# Reading a minibinder's interface with a GmrSD domain

The surface this binder covers is a mixture of helix and loop, with strand residues alongside, and it presents hydrophobic side chains, charged groups and backbone. It belongs to the target, a GmrSD restriction endonucleases C-terminal domain-containing protein. The binder is a 65-residue minibinder with four helices. All structures here are predicted, and every verdict on binding is computed from them rather than measured.

Target sequence: MLAQLKVARPLSMRGYSHRRFQPRWAHHRGKCDAREVVLARSGRGVRRNAACQPVRGVWYSPYDGRVLKSVKQIDVDHVVPLAYAWRSGASRWSQARRRAFANDLNRPELVAVSHSANIAKGGQGPQSWRPSRRSHWCRYATSWITVKHHYRLFVTRGEKVALGNMLRTCRRQ

Starting binder sequence: MMTLSDIVRRIRRNPRLRRAFERFLDNIPEDENVFVAFLRFLRKHRRELGDAYRPGRDFIREYFE

A model of the two together, with the target as the first chain:
Amino acid sequence: MLAQLKVARPLSMRGYSHRRFQPRWAHHRGKCDAREVVLARSGRGVRRNAACQPVRGVWYSPYDGRVLKSVKQIDVDHVVPLAYAWRSGASRWSQARRRAFANDLNRPELVAVSHSANIAKGGQGPQSWRPSRRSHWCRYATSWITVKHHYRLFVTRGEKVALGNMLRTCRRQ
Amino acid sequence: MMTLSDIVRRIRRNPRLRRAFERFLDNIPEDENVFVAFLRFLRKHRRELGDAYRPGRDFIREYFE
Repeated sequence: MLAQLKVARPLSMRGYSHRRFQPRWAHHRGKCDAREVVLARSGRGVRRNAACQPVRGVWYSPYDGRVLKSVKQIDVDHVVPLAYAWRSGASRWSQARRRAFANDLNRPELVAVSHSANIAKGGQGPQSWRPSRRSHWCRYATSWITVKHHYRLFVTRGEKVALGNMLRTCRRQ
Repeated sequence: MMTLSDIVRRIRRNPRLRRAFERFLDNIPEDENVFVAFLRFLRKHRRELGDAYRPGRDFIREYFE
């Protein structure tokens, strides 16, 4: 799958803003938005109120290993950041396709993580940042590759090298 | 050149900033984007952050605002 990703130089940041992806969480059929769905399916013992809001549960932040017991401690991270996707080809997409990307519940793009891990990642690619937990590198790299493959986004050479390096941890720990 | 990772690392190496940062992490409003909140933290502590302030501000403005 990694070998199938096209290698290219990053596109311009011209025209980028969060609004181009409409980062407000989109509602799916029913009442819940994408953040609420991710929180409900990724936690243990999750209970929701009538408005789909999780009010109880335990979450594990895979980027740094923190155990989180309140949704107030949790971000839903875009594994491939929006600005990163923009430079990888999403600048050429329709608004509808960018919104689908930002709210995708079927690819491993949306993950519940601690605030501190999300801040430290800061929209960086795998050549510049990776989870502090080496045991998560395989899943992080395969998630990144799966998302880019599905959306036909390209990678830079350095990004591809970094992803390949992280994939070495798959089943060899 | 200085990434948000570098800035967080500097914050955590300074005991006063570290304590302030841990309080910040516990008090982020539920409906606010974490990077917007972090920009406020950087502004509040800009003198102590010194040369880390502007790279953090500029990165957040470009990528998350």

Each trial makes one or more replacements in the working design, meaning the best binder so far, and is compared with it. Replaced residues always belong to the binder, and the residues they contact belong to the target.

## Trial 1

Is Leu4 to Val predicted to make the binder stickier to the target?

Result: No, less sticky. Leu4, in helix 1, rests against the target's Gly122, while the shorter valine meets Ala120 instead. The binder's Ser5 loses its backbone-to-backbone hydrogen bond with Ala120, and its Thr3 and Phe21 lose packing. New contacts from helix 4 apparently do not compensate, and leucine stays.

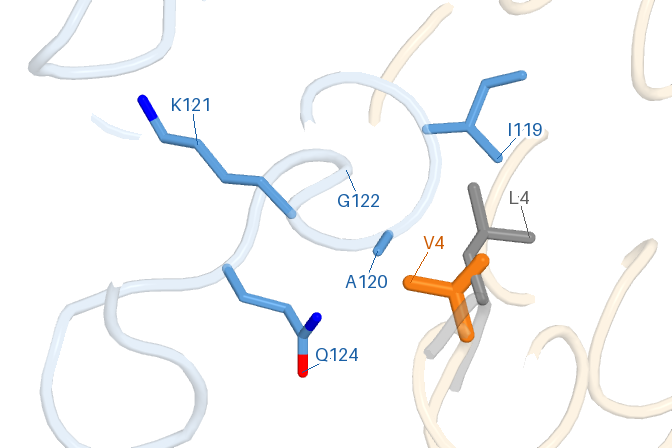
Leu4 to Val near the target's Ala120 and Gly122, with the old side chain gray, the new one orange and target residues blue. Dashes in these pictures mark polar contacts in a single prediction; some don't hold up in repeat predictions, and the text doesn't count them.

## Trial 2

How would you describe the predicted impact of Arg12 to Gln on binding?

Result: Negligible, most likely. Arg12, in helix 1, lies near the target's Arg66, another positive charge. Neutral glutamine removes that pairing but finds no lasting contact of its own, suggesting that the repulsion costs little. Arg12 remains.

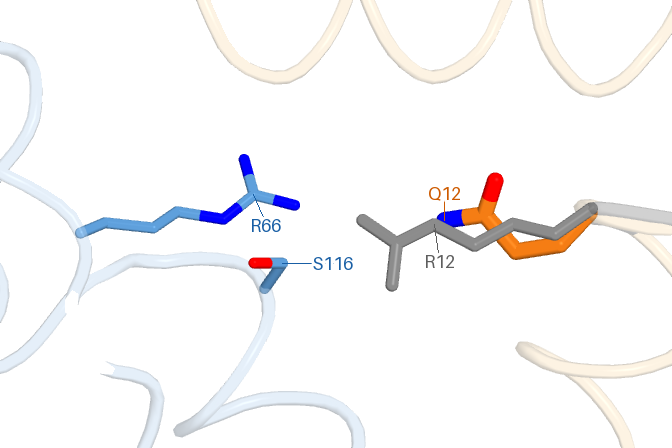
Arg12 to Gln, with the target's Arg66 and Ser116.

## Trial 3

With Val34 to Tyr, would the modelled binder hold the target more firmly?

Result: No, far less firmly. Val34, in helix 3, fits against the target's Asp75, His115 and Ile119. With tyrosine, the binder cannot be placed reliably. A large ring probably overfills a space suited to a small branched side chain, and the replacement is dropped.

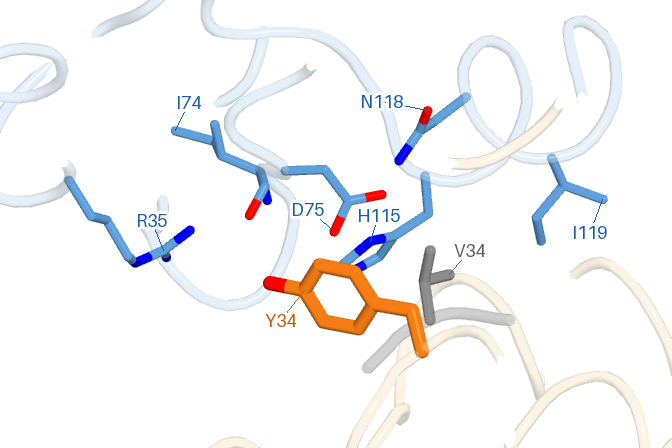
Val34 to Tyr laid onto the earlier design's pose, among the target's Asp75, His115 and Ile119.

## Trial 4

Would you expect Phe38 to Leu with Phe59 to Met to loosen the binder's hold?

Result: Yes, the predicted hold loosens greatly. Phe38 in helix 3 covers the target's Ile119, which leucine only grazes. Phe59 in helix 4 meets Gly122, while methionine has no regular partner. The binder's Ser5 also loses its hydrogen bonds to Ala120. Both new side chains are hydrophobic, so ring shape may matter, though the two effects cannot be separated. Neither is kept.

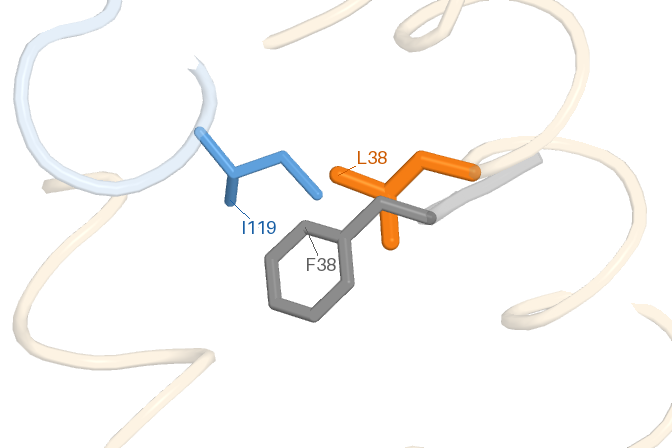
Phe38 to Leu beside the target's Ile119.

## Trial 5

Would ordering Phe38 to Arg with Glu62 to His be expected to give a better binder?

Result: No, a much worse one by prediction. The original residues pack against the target's Ile119 and, from helix 4, Met13. The variant has no dependable position on the target. Putting a charge against hydrophobic Ile119 is a plausible cause, but His62 may contribute. Both are discarded.

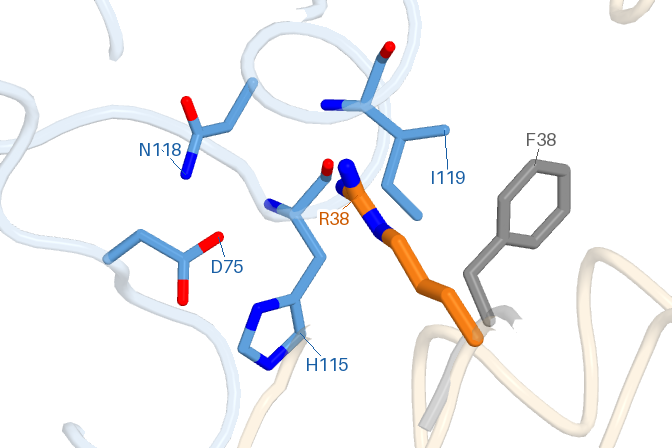
Phe38 to Arg laid onto the earlier design's pose, with the target's Asp75, His115 and Ile119.

## Trial 6

Do Phe59 to Ser and Glu65 to Ser make the modelled binder stickier?

Result: No, less sticky. Ser59 gives up the phenylalanine's contact with the target's Gly122. At the binder's tail, Glu65 only brushes Ser17 and His18, whereas Ser65 makes a backbone-to-backbone hydrogen bond with Leu82 and touches Gly122. These contacts belong to a different pose, so they are not simple additions to the old interface. The working design is unchanged.

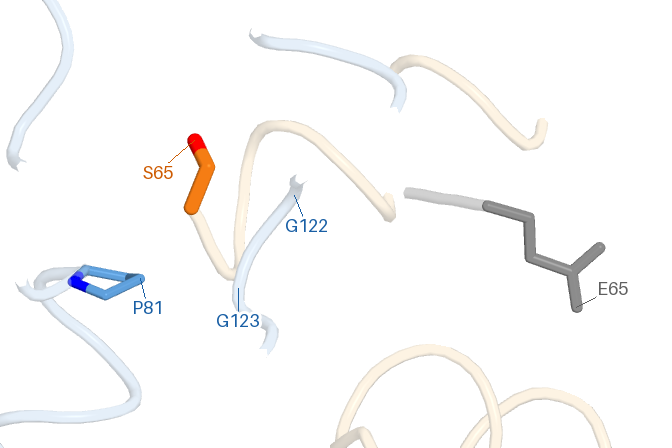
Glu65 to Ser, with the old binder laid onto the new pose near the target's Pro81, Gly122 and Gly123.

## Trial 7

What impact on binding would you predict for Ser5 to Tyr with Phe64 to Thr?

Result: Strongly negative, most likely. Ser5, in helix 1, hydrogen-bonds to the target's Ala120 backbone and to Gln124. Tyrosine packs against Ala120 but makes none of those bonds. In helix 4, Thr64 abandons Gly122 and only skims Tyr16 and His18. The binder's Leu4 and Phe59 also leave Gly122. Either replacement could drive this retreat, and neither is adopted.

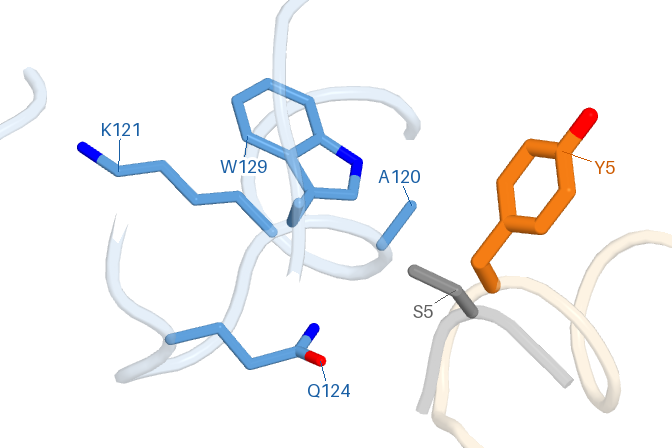
Ser5 to Tyr near the target's Ala120, Gln124 and Trp129.

## Trial 8

Given Phe21 to Ala and Leu25 to Val, would the binder be predicted to hold on more firmly?

Result: No, far less firmly. In helix 2, Phe21 meets the target's Ile119, and Leu25 lies against His115 and Ser116. Shrinking both leaves no trustworthy binding pose. The lost hydrophobic bulk could weaken the interface, the binder's own core or both. The original pair stays.

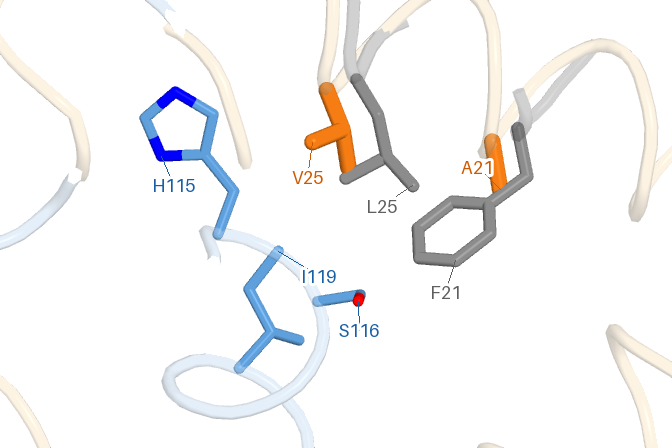
Phe21 to Ala and Leu25 to Val laid onto the earlier design's pose, with the target's His115, Ser116 and Ile119.

## Trial 9

Would you expect Phe35 to Leu to loosen the hold on the target?

Result: Yes, it loosens in the prediction. Phe35, in helix 3, spans the target's Asn118, Ile119 and Gly122, and leucine keeps only the last two. Elsewhere some packing is gained, but the binder's Ser5 loses its bond to Gln124 and its Tyr63 leaves Met13. A flat ring may suit this stretch better than a branched chain. Phe35 is retained.

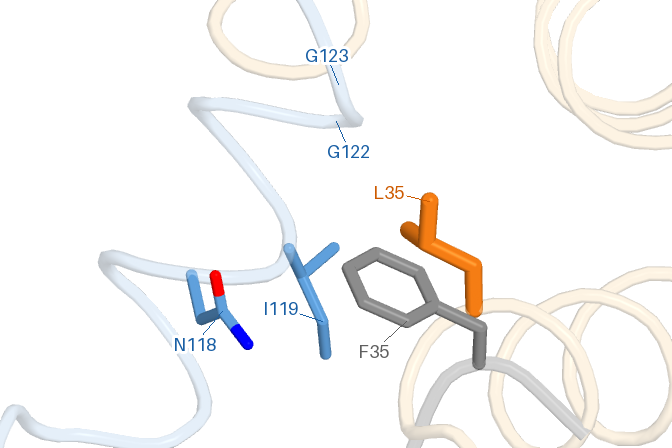
Phe35 to Leu beside the target's Asn118, Ile119 and Gly122.

## Trial 10

Would ordering Arg12 to Asn with Val34 to Lys give a better binder, going by the predictions?

Result: No, a far worse one is expected. No convincing pose emerges, even though lysine might seem a natural partner for the target's Asp75. Position 12 tolerates glutamine, so suspicion falls on Lys34, which may be too long for the space beside His115 and Ile119. That remains an inference, and both replacements are dropped.

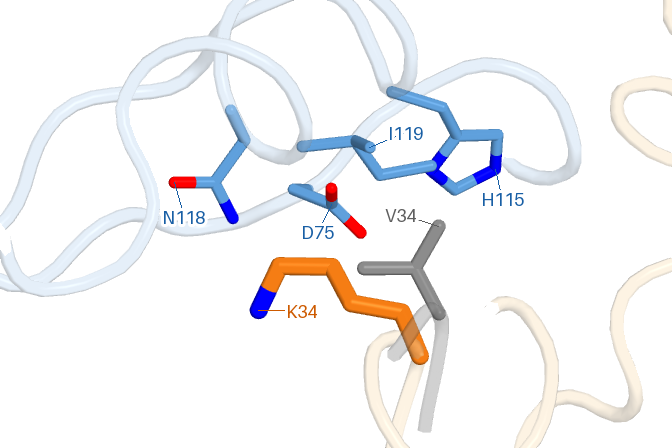
Val34 to Lys among the target's Asp75, His115 and Ile119.

## Trial 11

Is Glu65 to Met expected to make the binder stickier?

Result: Yes, stickier in the model. The binder's last residue changes from acidic to hydrophobic, yet both versions make only glancing contact with the target's Ser17 and His18. The contacts do not explain the gain. Met65 enters the working design.

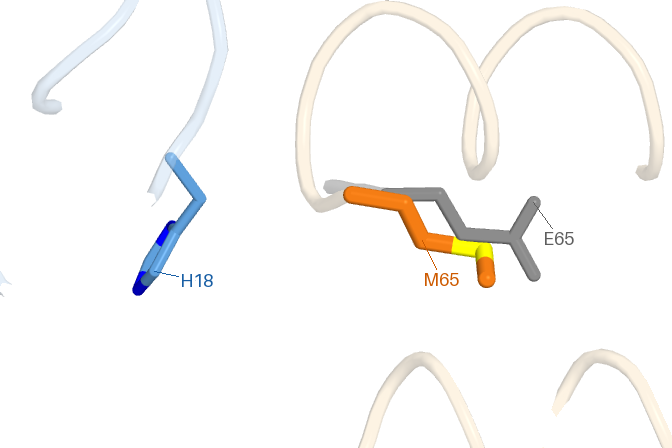
Glu65 to Met near the target's His18.

## Trial 12

How would you describe the computed impact of Glu62 to Asn on binding?

Result: Negative, most likely. Glu62, in helix 4, packs against the target's Met13, whereas asparagine just brushes Met13 and Tyr16. Glutamate's longer carbon stem may supply the packing, although the lost charge could also matter. The binder's Phe64 gains contact with Gly123, evidently too little to compensate. Glu62 stays.

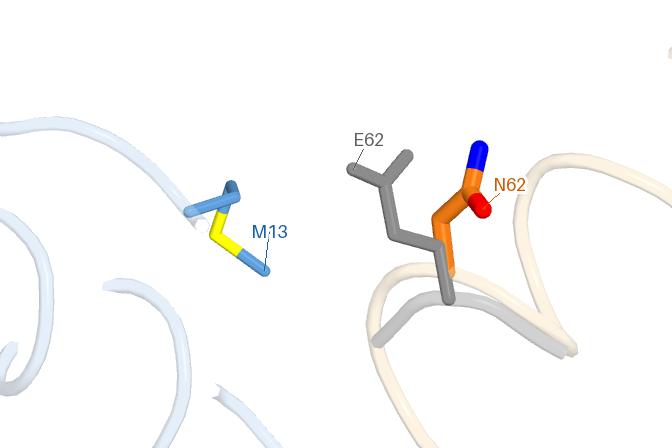
Glu62 to Asn beside the target's Met13.

## Trial 13

With Phe21 to Leu, would the binder be expected to grip more firmly?

Result: No, the predicted grip is much less firm. In the working design, Phe21 only grazes the target's Ile119, and leucine makes no consistent contact. Farther away, the binder's Ser5 loses its bond to Gln124 and its Glu30 leaves Lys72. So large an effect from so light a contact suggests that the ring supports the binder's shape, which also fits trial 8. Phe21 is kept.

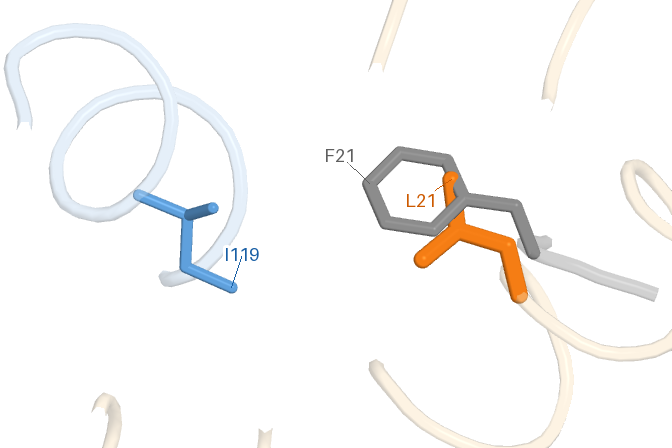
Phe21 to Leu near the target's Ile119.

## Trial 14

Would you expect Val34 to Thr to loosen the binder's hold?

Result: No, it is predicted to tighten it. Threonine is about the size of valine but has a hydroxyl in place of one methyl group. It still packs against the target's Asp75 and Ile119, and now hydrogen-bonds to Asp75 and His115. The binder's Phe64 also reaches Gly123. The site appears to reward polarity that adds no bulk, and Thr34 is carried forward.

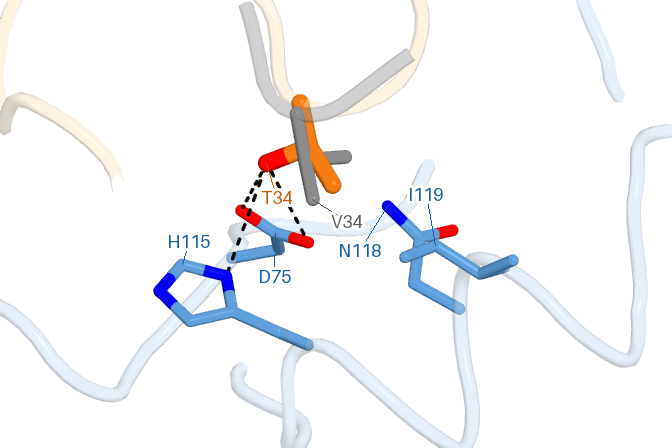
Val34 to Thr among the target's Asp75, His115 and Ile119.

## Trial 15

Would ordering Thr34 to Tyr with Phe59 to Leu give a better predicted binder?

Result: No, a far worse one. The replacements remove the threonine that bonds to the target's Asp75 and His115 and the ring that meets Gly122, and the binder's placement becomes uncertain. Tyrosine alone has the same effect in trial 3, so it is probably sufficient here, leaving the role of Leu59 unknown. Neither is kept.

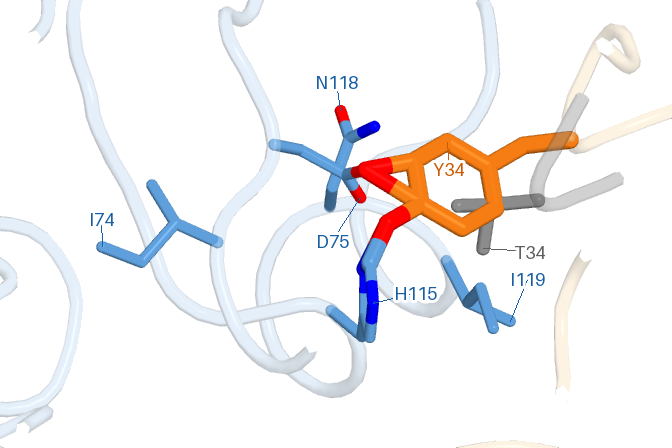
Thr34 to Tyr, with the target's Asp75, His115 and Ile119.

## Trial 16

Does Asn33 to Asp make the binder stickier in the model?

Result: No, about equally sticky. Asn33, in the loop before helix 3, has only a faint contact with the target's His18, and aspartate finds no stable partner. The added charge seems to have little to act on, so Asn33 remains.

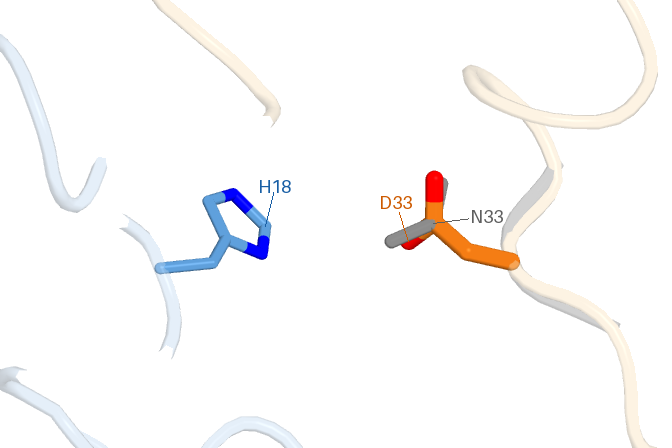
Asn33 to Asp near the target's His18.

## Trial 17

What is the predicted impact of Ser5 to Thr with Glu22 to Met on binding?

Result: Negligible, most likely. Thr5 preserves the hydrogen bond to the target's Ala120 backbone and adds packing against Trp129. In helix 2, Met22 loses the glutamate's light touch on Arg66. The binder's Val8 gains Ile119 and Ala120, while its Phe59 leaves Gly122. Gains and losses may cancel, and the working design stands.

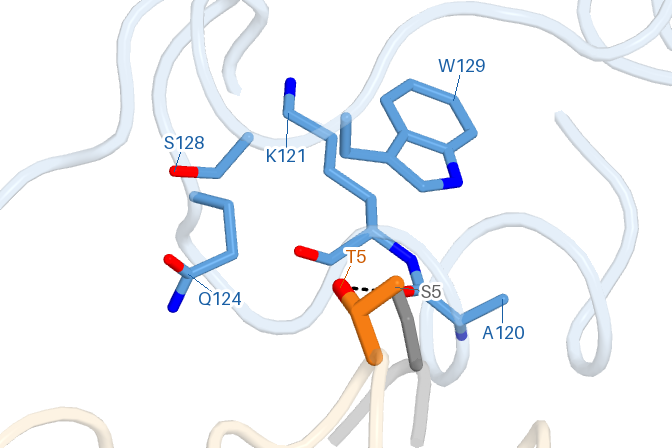
Ser5 to Thr near the target's Ala120, Gln124 and Trp129.

## Trial 18

Given Phe35 to His and Tyr63 to Glu, would the modelled binder hold on more firmly?

Result: Yes, more firmly. His35 keeps a flat ring against the target's Asn118, Ile119 and Gly122 and adds a hydrogen bond to the Asn118 backbone. In helix 4, Glu63 gives up Met13 but retains the Ala83 packing and the backbone bond to Tyr16. It also forms a salt bridge with Arg87 and a hydrogen bond to the Gly123 backbone.

The new polar contacts plausibly outweigh some lost packing on Gly122 and Gly123, but neither replacement can be credited alone. Both join the working design.

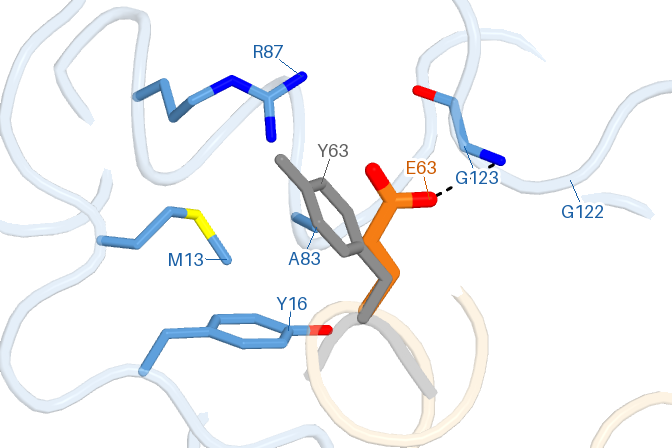
Tyr63 to Glu among the target's Tyr16, Ala83, Arg87 and Gly123.

## Trial 19

Would you expect Ser5 to Ala with Pro55 to Thr to loosen the hold?

Result: No, the computed hold tightens. Ala5 lacks serine's hydroxyl and its bonds to the target's Ala120 and Gln124, but keeps the backbone-to-backbone bond and packs against Ala120. Position 55, in helix 4, has no sustained target contact either way, and the binder's Glu63 loses its salt bridge to Arg87. The contacts do not clearly explain the gain. Alanine favors helices and removing proline frees the backbone, so either could act through the binder's fold. Both are kept.

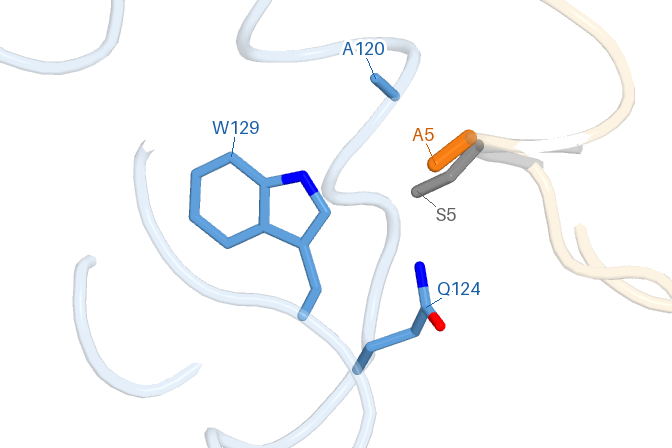
Ser5 to Ala near the target's Ala120, Gln124 and Trp129.

## What this target wants from a binder

The best design overall comes from trial 19 and carries Ala5, Thr34, His35, Thr55, Glu63 and Met65. It is predicted to bind far better than the starting design, with a confidently modelled interface.

Final binder sequence: MMTLADIVRRIRRNPRLRRAFERFLDNIPEDENTHVAFLRFLRKHRRELGDAYRTGRDFIREEFM

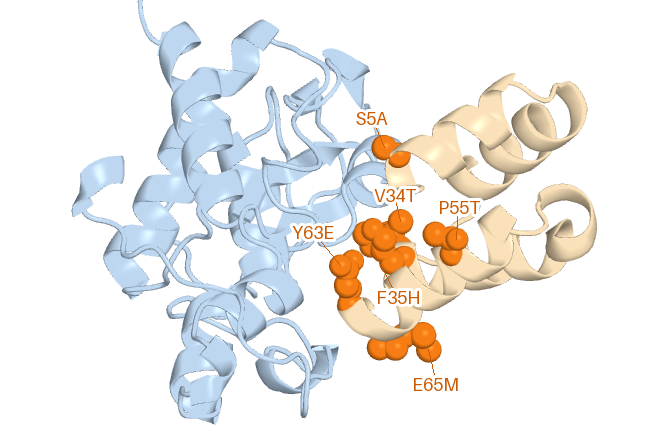
The final complex, with the target pale blue, the binder pale orange and the side chains that differ from the start as orange spheres.

The predictions favor hydrophobic cover over the target's helical stretch from His115 to Ala120. The binder's Phe21 and Phe38 meet Ile119, Leu25 and Ile28 meet His115, and Leu4, Ala5 and Val8 meet Ala120. Just beyond, its Phe64 rests on Gly122.

Around that cover, they favor well-fitted polar groups. Binder position 34 does best with small threonine, bonding to the target's Asp75 and His115. Position 35 suits a ring, and histidine there and glutamate at 63, tested only together, bond to the target's backbone. Position 5 suits a small residue and needs no hydroxyl. Position 62 prefers glutamate to asparagine beside the target's Met13, and position 65 prefers methionine to glutamate for unclear reasons.

The predictions argue against long or bulky side chains at binder position 34, against valine at 4, and against leucine in place of the rings at 21 and 35. Replacing Phe38, Phe59 or Phe64 also looks risky, though that evidence comes only from paired replacements. The charge changes tested alone at the peripheral positions 12 and 33 make little predicted difference.